# Fitting a nanobody to the ubiquitin-like domain of ubiquilin

The nanobody studied here covered a largely hydrophobic face of the β-sheet in the ubiquitin-like domain of *Caenorhabditis elegans* ubiquilin, along with neighbouring loops and a positively charged tail. All structures and outcomes below are computed predictions, untested by experiment.

Target sequence: IKVHVKSPSNKYDVEIAADASVSELKDKVLVFVPTANKEQVCIIYTGKILKDEETLTQHKIADGHTVHLVIRNQAR

Starting nanobody: EVQLVESGGGLVQPGRSLTLSCAASGFTDDDYVEGWYRQAPGKQRELVAAIFYDYIMYADSVKGRFTISRDNAKNSIYLQMNSLRPEDTALYYCARARGFYDDDKGSYWGQGTQVTVSS

Predicted starting complex, target first:
């Protein structure tokens, strides 16, 4: 499936298996953000922050859907 | 002890502005979605605005009128409310949560500050 990954400044398209894990989705996203490590990557869908062990199927993420990307790189 | 302290509520006329503030203290982990929620009498509590790092959300009813911001040094968030309408009248809560809409577990809430918009 194709998943659109969107941040405030960027948009990426990712091809991934329909039953993939969130962890695998983060791996695909890291290709586009080589300065980040995996612990910094946060995926948001339908108002939920997704956990690595969850699957795209669990969250009903389908072909052509959009998820949001946040990189935990700001001092808070 | 974790604490969220709201301020800035009051009675204002339609078309005027208010700024709400929320100071957080005692948290050992700052990896939360921070936000403003409101509840009017007889209605369900609804999200008004939320911020998580560089990701910001607004309710459709307030887009273009309200602005959420964060001051990292003060560990505080703000809600600038412009062009206030009577339907914005509600008890406004500051919250920290692990999600934007439906994550009540692990959430922390302030006591709320009343905003009343009336002539």
């Amino acid at each position: 499936i194709k998943v659109h990954v969107k941040s405030p400044s960027n948009k990426y398209d990712v091809e991934i298996a329909a039953d993939a894990s969130v962890s695998e989705l983060k791996d695909k996203v890291l290709v586009f953000v080589p300065t980040a490590n995996k612990e910094q990557v946060c995926i948001i869908y339908t108002g939920k922050i997704l956990k690595d062990e969850e699957t795209l199927t669990q969250h009903k993420i389908a072909d052509g859907h959009t998820v949001h990307l946040v990189i935990r790189n700001q001092a808070r | 002890e974790v604490q969220l302290v709201e301020s800035g509520g009051g009675l204002v006329q339609p078309g005027r502005s208010l700024t709400l503030s929320c100071a957080a203290s005692g948290f050992t982990d700052d990896d939360y979605v921070e936000g403003w929620y409101r509840q009017a009498p007889g209605k369900q509590r609804e999200l008004v605005a939320a911020i998580f790092y560089d990701y910001i959300m607004y309710a459709d009813s307030v887009k273009g009128r309200f602005t959420i911001s964060r001051d990292n040094a003060k560990n505080s968030i703000y809600l600038q409310m412009n062009s206030l309408r009577p339907e914005d009248t509600a008890l406004y809560y500051c919250a920290r949560a692990r999600g934007f809409y439906d994550d009540d577990k692990g959430s922390y809430w302030g006591q709320g500050t009343q905003v009343t918009v009336s002539s």

Residues are numbered sequentially along each chain, without an antibody numbering scheme.

At the start, the binder's CDR2 laid F52, Y53 and Y55 across a target patch including C42, I44, I49, H68 and V70. CDR3 met the target's G47 loop, and D31 in CDR1 paired with target R72. Each round modified the parent sequence, meaning the best design up to that point.

## CDR3 and CDR1 around the sheet

Round 1 suggested that if the binder took on G99D/D103N, its engagement with the target would likely be enhanced. Binder G99 had only grazed target G47, whereas D99 rested against target K48 and hydrogen-bonded to the backbone of I49. An acidic side chain plausibly suited the nearby lysine. Binder position 103 made no lasting contact in either form, but neither replacement was tested alone. Both entered the parent sequence.

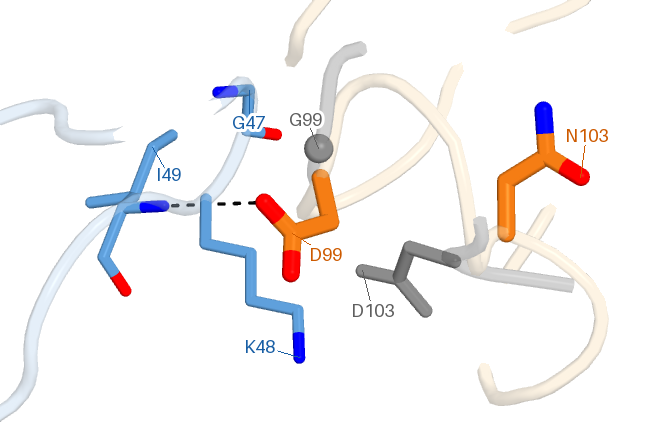
G99D/D103N near target G47, K48 and I49, with old side chains in gray, new ones in orange and target residues in blue. Here and below, any dashes link polar atoms that lie close in one sampled model; the text counts only contacts that most of the models share.

In round 2, T28Q/D31E probably left the nanobody binding just as tightly. Binder position 28 stayed clear of the target, while E31 reproduced the packing and salt bridge of D31 with target R72. The flexible arginine apparently accommodated either length of acid. The parent sequence was kept.

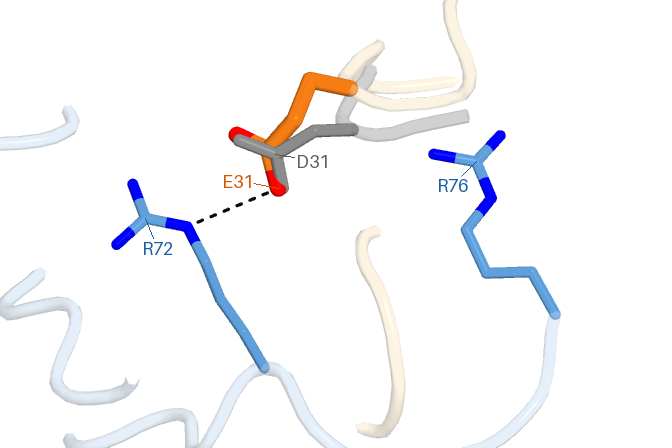
D31E with target R72 and R76.

From round 3, it seemed that V33A/R98L left predicted affinity far lower. Binder V33 and R98 had each brushed target I49, but the variant could not be placed reliably on the target. Such light contacts did not explain so large a loss, and the pair was discarded.

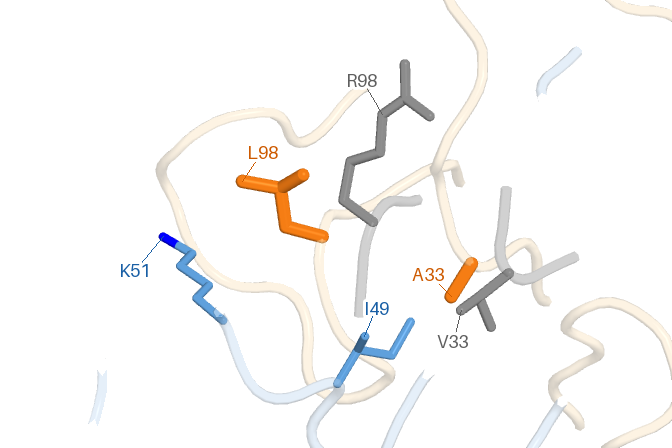
V33A/R98L with target I49 and K51.

With R98K introduced in round 4, predicted affinity held steady. Lysine kept the positive charge and, like arginine, only skimmed target I49, suggesting that arginine's guanidinium group had no special role. The replacement was not adopted.

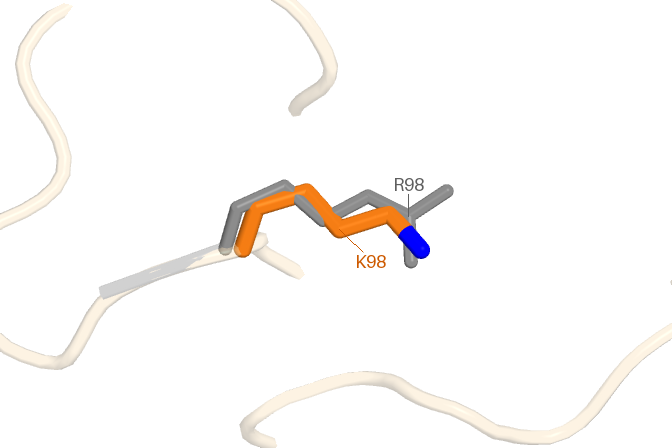
R98K, with no target residue close enough to draw.

## The aromatic residues of CDR2 and the CDR3 loop

The short version for Y53T in round 5: likely worse binding. Binder Y53 had lain against both V70 and R72 of the target, while threonine reached only V70. A tyrosine ring offers a broad surface for an arginine to lean on, which the short threonine presumably could not supply. Y53 stayed.

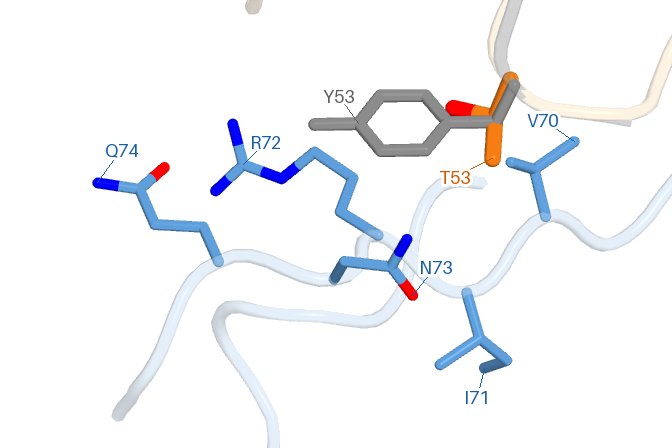
Y53T beside the target stretch from V70 to Q74.

If the binder took on Y55S/Y101H, as in round 6, its engagement would likely be severely impaired. Binder Y55 had covered target I44, H68 and V70, and Y101 had rested on target G47. No dependable binding arrangement emerged afterwards. Serine may have left the hydrophobic sheet uncovered, although the histidine could also have contributed. Neither was retained.

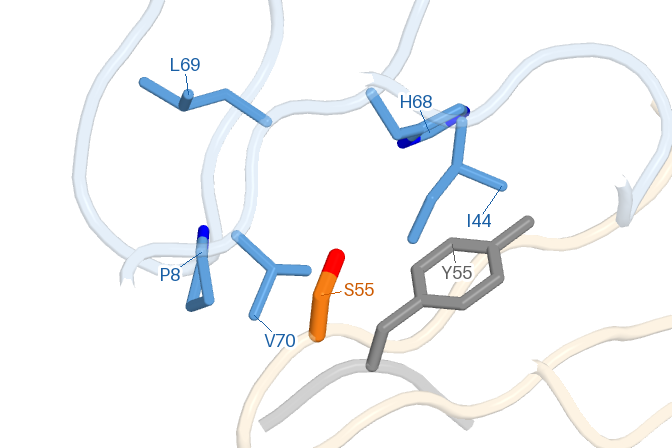
Y55S with target P8, I44, H68, L69 and V70.

Round 7 brought A97G/S107A, which probably left the nanobody binding about as tightly as before. Neither CDR3 position held a stable contact with the target, before or after its side chain was trimmed. The parent sequence remained unchanged.

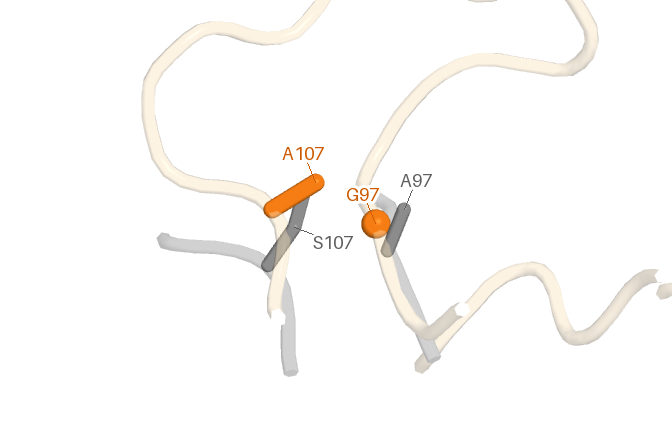
A97G/S107A, with no target residue within drawing range.

In round 8, F100Y/D102P appeared to leave modelled affinity higher. Binder Y100 preserved the packing of F100 on target I44 and G47, as well as its main-chain hydrogen bond to G47. P102, like the aspartate before it, had no steady target partner. Elsewhere, binder D30 gained a backbone hydrogen bond with target R76, and binder Y55 a hydrogen bond to target H68. Proline restricts backbone motion and might have steadied CDR3, but its effect was not isolated. Both replacements were carried forward.

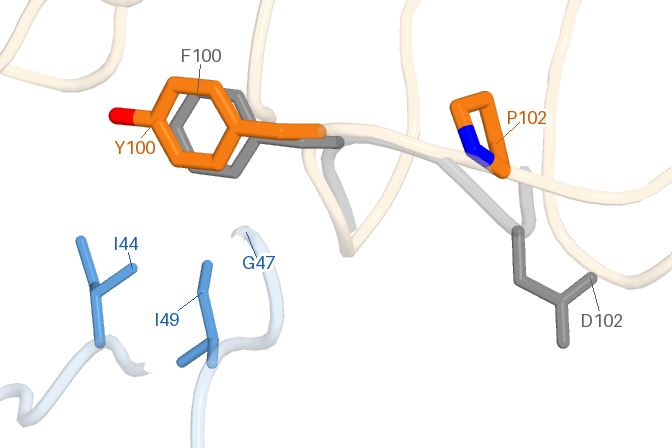
F100Y/D102P with target I44, G47 and I49.

With V33T/Y55F introduced in round 9, predicted affinity fell sharply. The variant had no trustworthy placement on the target. Phenylalanine lacked the hydroxyl available to binder Y55 for bonding to target H68, while threonine put a polar group where binder V33 had brushed the hydrophobic target I49. Either could have mattered, despite the small changes in shape, and both were rejected.

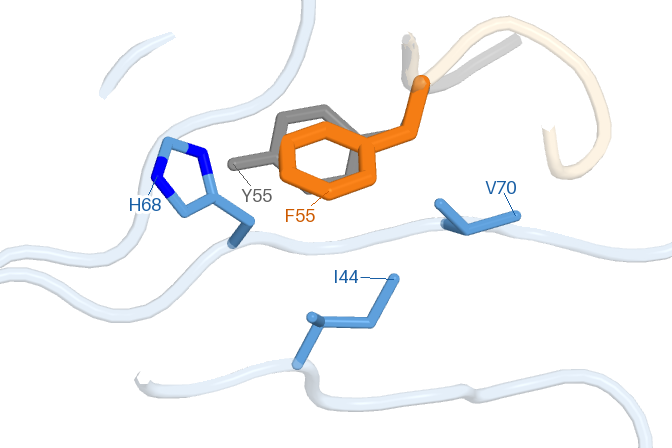
Y55F with target I44, H68 and V70.

For D99G/Y100F in round 10, the short version was likely no change in binding. Restoring glycine gave up the contacts with target K48 and the I49 backbone, while binder F100 engaged the target as Y100 had. Binder Y55 exchanged its hydrogen bond to target H68 for packing on V70, and binder N72 moved off target R76.

This reversal cautioned against crediting the earlier gains to D99 and Y100 simply because they touched the target. Their companions, N103 and P102, may have contributed indirectly. The parent sequence kept D99 and Y100.

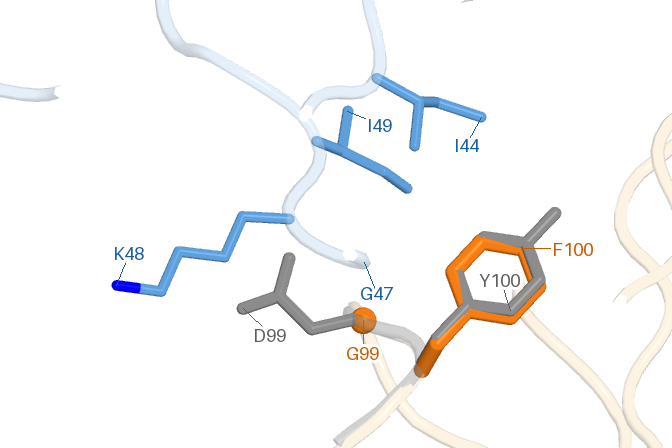
D99G/Y100F with target I44, G47, K48 and I49.

## The target's tail and the surroundings of I49

Round 11 indicated that if the binder took on E34Y, its engagement would likely be greatly impaired. Binder E34 had formed a salt bridge with target R76, whereas tyrosine found no stable partner. Binder D30 also lost hold of R76. Binder F52 gained contact with target I44, and binder R70 no longer sat near the like-charged R76, but these changes did not compensate. Lost negative charge, added bulk or both may have unsettled this region, so E34 stayed.

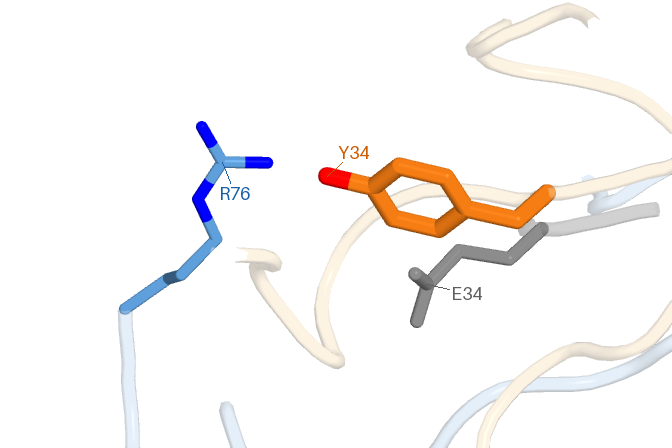
E34Y with target R76.

In round 12, S107A probably left the nanobody binding more tightly. The contacts did not explain why: neither serine nor alanine engaged the target, and target R76 lost its backbone hydrogen bond with binder D30, its salt bridge with E34 and its packing with R70. Loss of that bridge alone was therefore unlikely to account for the E34Y result. S107A had brought no gain alongside A97G on an earlier parent sequence, suggesting that context mattered. This time it was adopted.

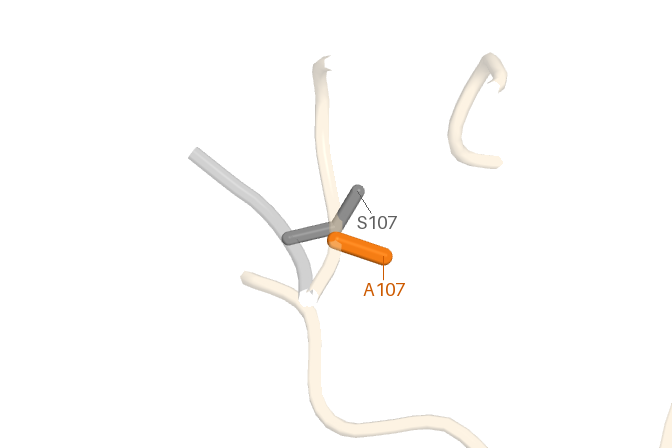
S107A, with no target residue near enough to show.

It seemed from round 13 that V33I/R98D left computed affinity higher. Both binder positions had been only marginally in touch with target I49. Now the longer I33 packed against it, and D98 formed a main-chain hydrogen bond with it. Binder Y53 and R70 also settled against target R76, while binder M57 left target G47.

Isoleucine plausibly filled a hydrophobic gap. Because the new hydrogen bond joined backbones, any benefit from aspartate may have come through loop shape or overall charge. The pair joined the parent sequence, with the credit unresolved between them.

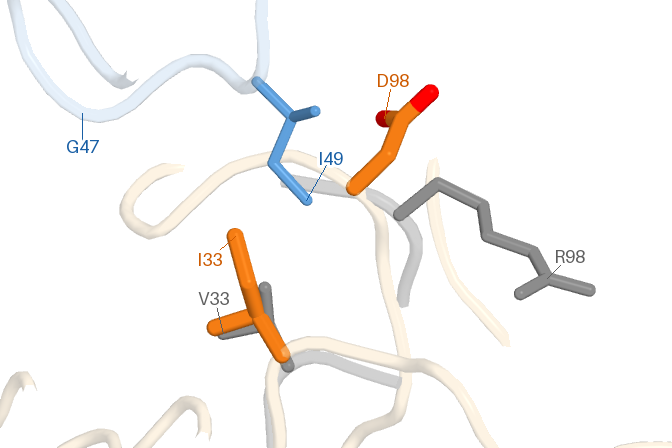
V33I/R98D with target G47 and I49.

## CDR2 across the sheet

With D31E/Y55V introduced in round 14, predicted affinity dropped steeply. Binder D31 had paired with target R72, and Y55 had spanned target I44, H68 and V70 while hydrogen-bonding to H68. The variant yielded no reliable complex. Since D31E had been tolerated in round 2, suspicion fell mainly on valine, which offered neither tyrosine's reach nor its hydroxyl. The pair was dropped.

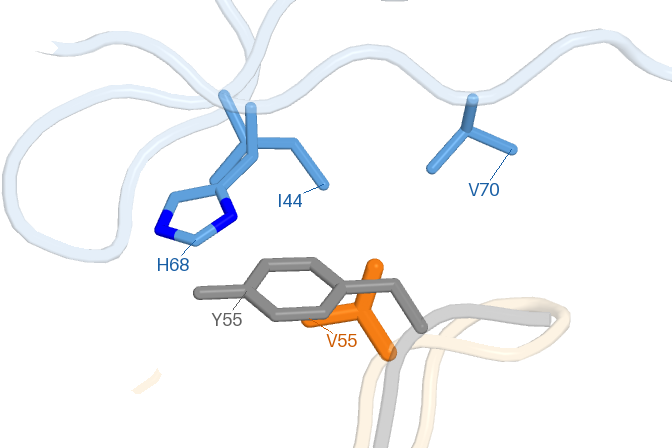
Y55V with target I44, H68 and V70.

Round 15 tested D54H/Y101T, and the short version was likely much worse binding. Binder H54 still lay against target P8, but T101 lost the contact that Y101 had made with target G47. The nanobody shifted, gaining hydrogen bonds involving the backbone between D31 and target R72, and between Y53 and target N73. It lost those from Y55 to target H68 and from D98 to target I49, plus the packing of R70 on target R76. Removing the Y101 ring may have let the binder slip, though the altered charge at position 54 could also have played a part. Neither replacement was kept.

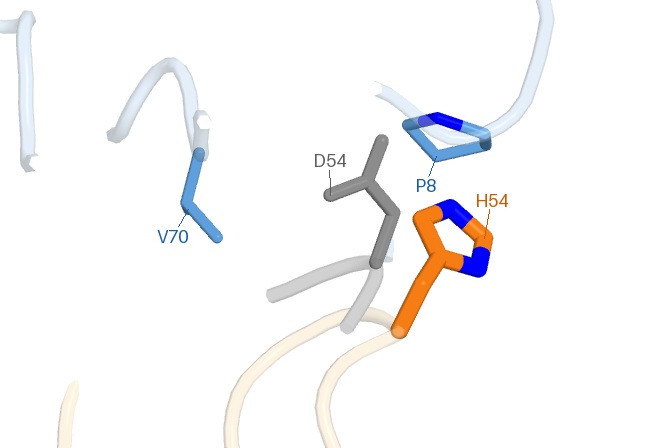
D54H with target P8 and V70.

If the binder took on F52L/D99Q, as in round 16, its engagement would likely be heavily impaired. Binder F52 had nestled among target C42, I49 and V70, and D99 had by then formed a salt bridge with target K48. The variant's position on the target was uncertain. Leucine offered less flat surface, and glutamine carried no charge. Because D99 had seemed dispensable in round 10, losing the ring was the likelier cause, though it was not tested alone. The parent sequence stood.

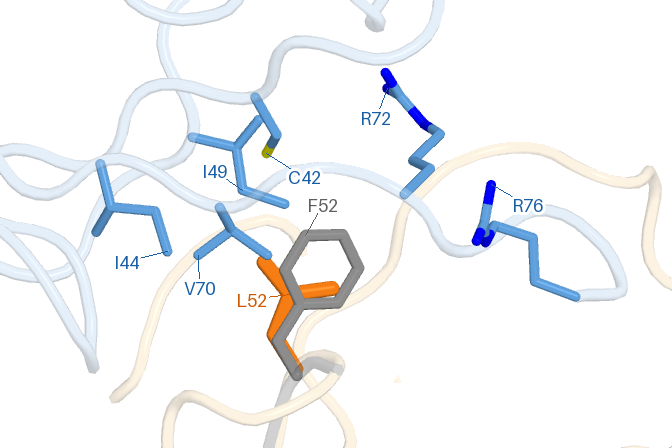
F52L with target C42, I44, I49, V70, R72 and R76.

## The whole interface

The best design came from round 13 and carried V33I/R98D/G99D/F100Y/D102P/D103N/S107A. It was predicted to bind far better than the starting nanobody, with a confidently modelled interface.

Final sequence: EVQLVESGGGLVQPGRSLTLSCAASGFTDDDYIEGWYRQAPGKQRELVAAIFYDYIMYADSVKGRFTISRDNAKNSIYLQMNSLRPEDTALYYCARADDYYPNDKGAYWGQGTQVTVSS

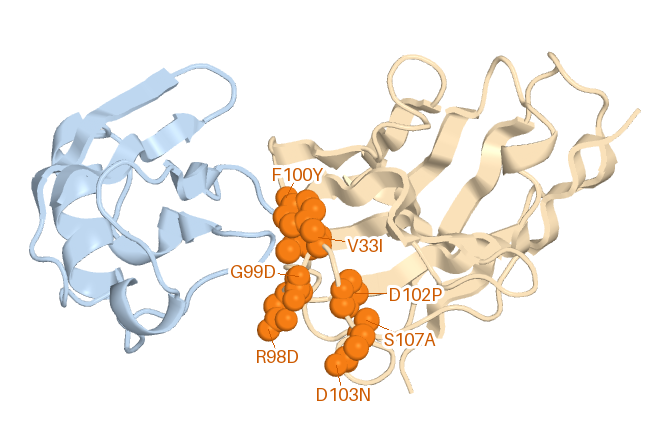
The final complex, with the target in pale blue, the binder in pale orange and side chains that differ from the start as orange spheres.

The predictions favored an aromatic CDR2: F52 over target C42, I49 and V70, Y53 reaching from target V70 to the tail, and Y55 over target I44 and H68. Around target G47 and I49, they favored binder Y101, either phenylalanine or tyrosine at 100, and hydrophobic I33 together with D98. Acids suited the basic rim, with aspartate or glutamate at binder position 31 facing target R72 and E34 near target R76, while D99 appeared optional. Away from the target, A107 helped for reasons the contacts did not reveal.

The changes to avoid, on these predictions, were a bulky ring at binder position 34 and smaller side chains in place of the aromatics at 52, 53, 55 and 101. Alanine or threonine at 33, histidine at 54 and even phenylalanine at 55 also deserved caution, bearing in mind that most of these warnings came from paired replacements.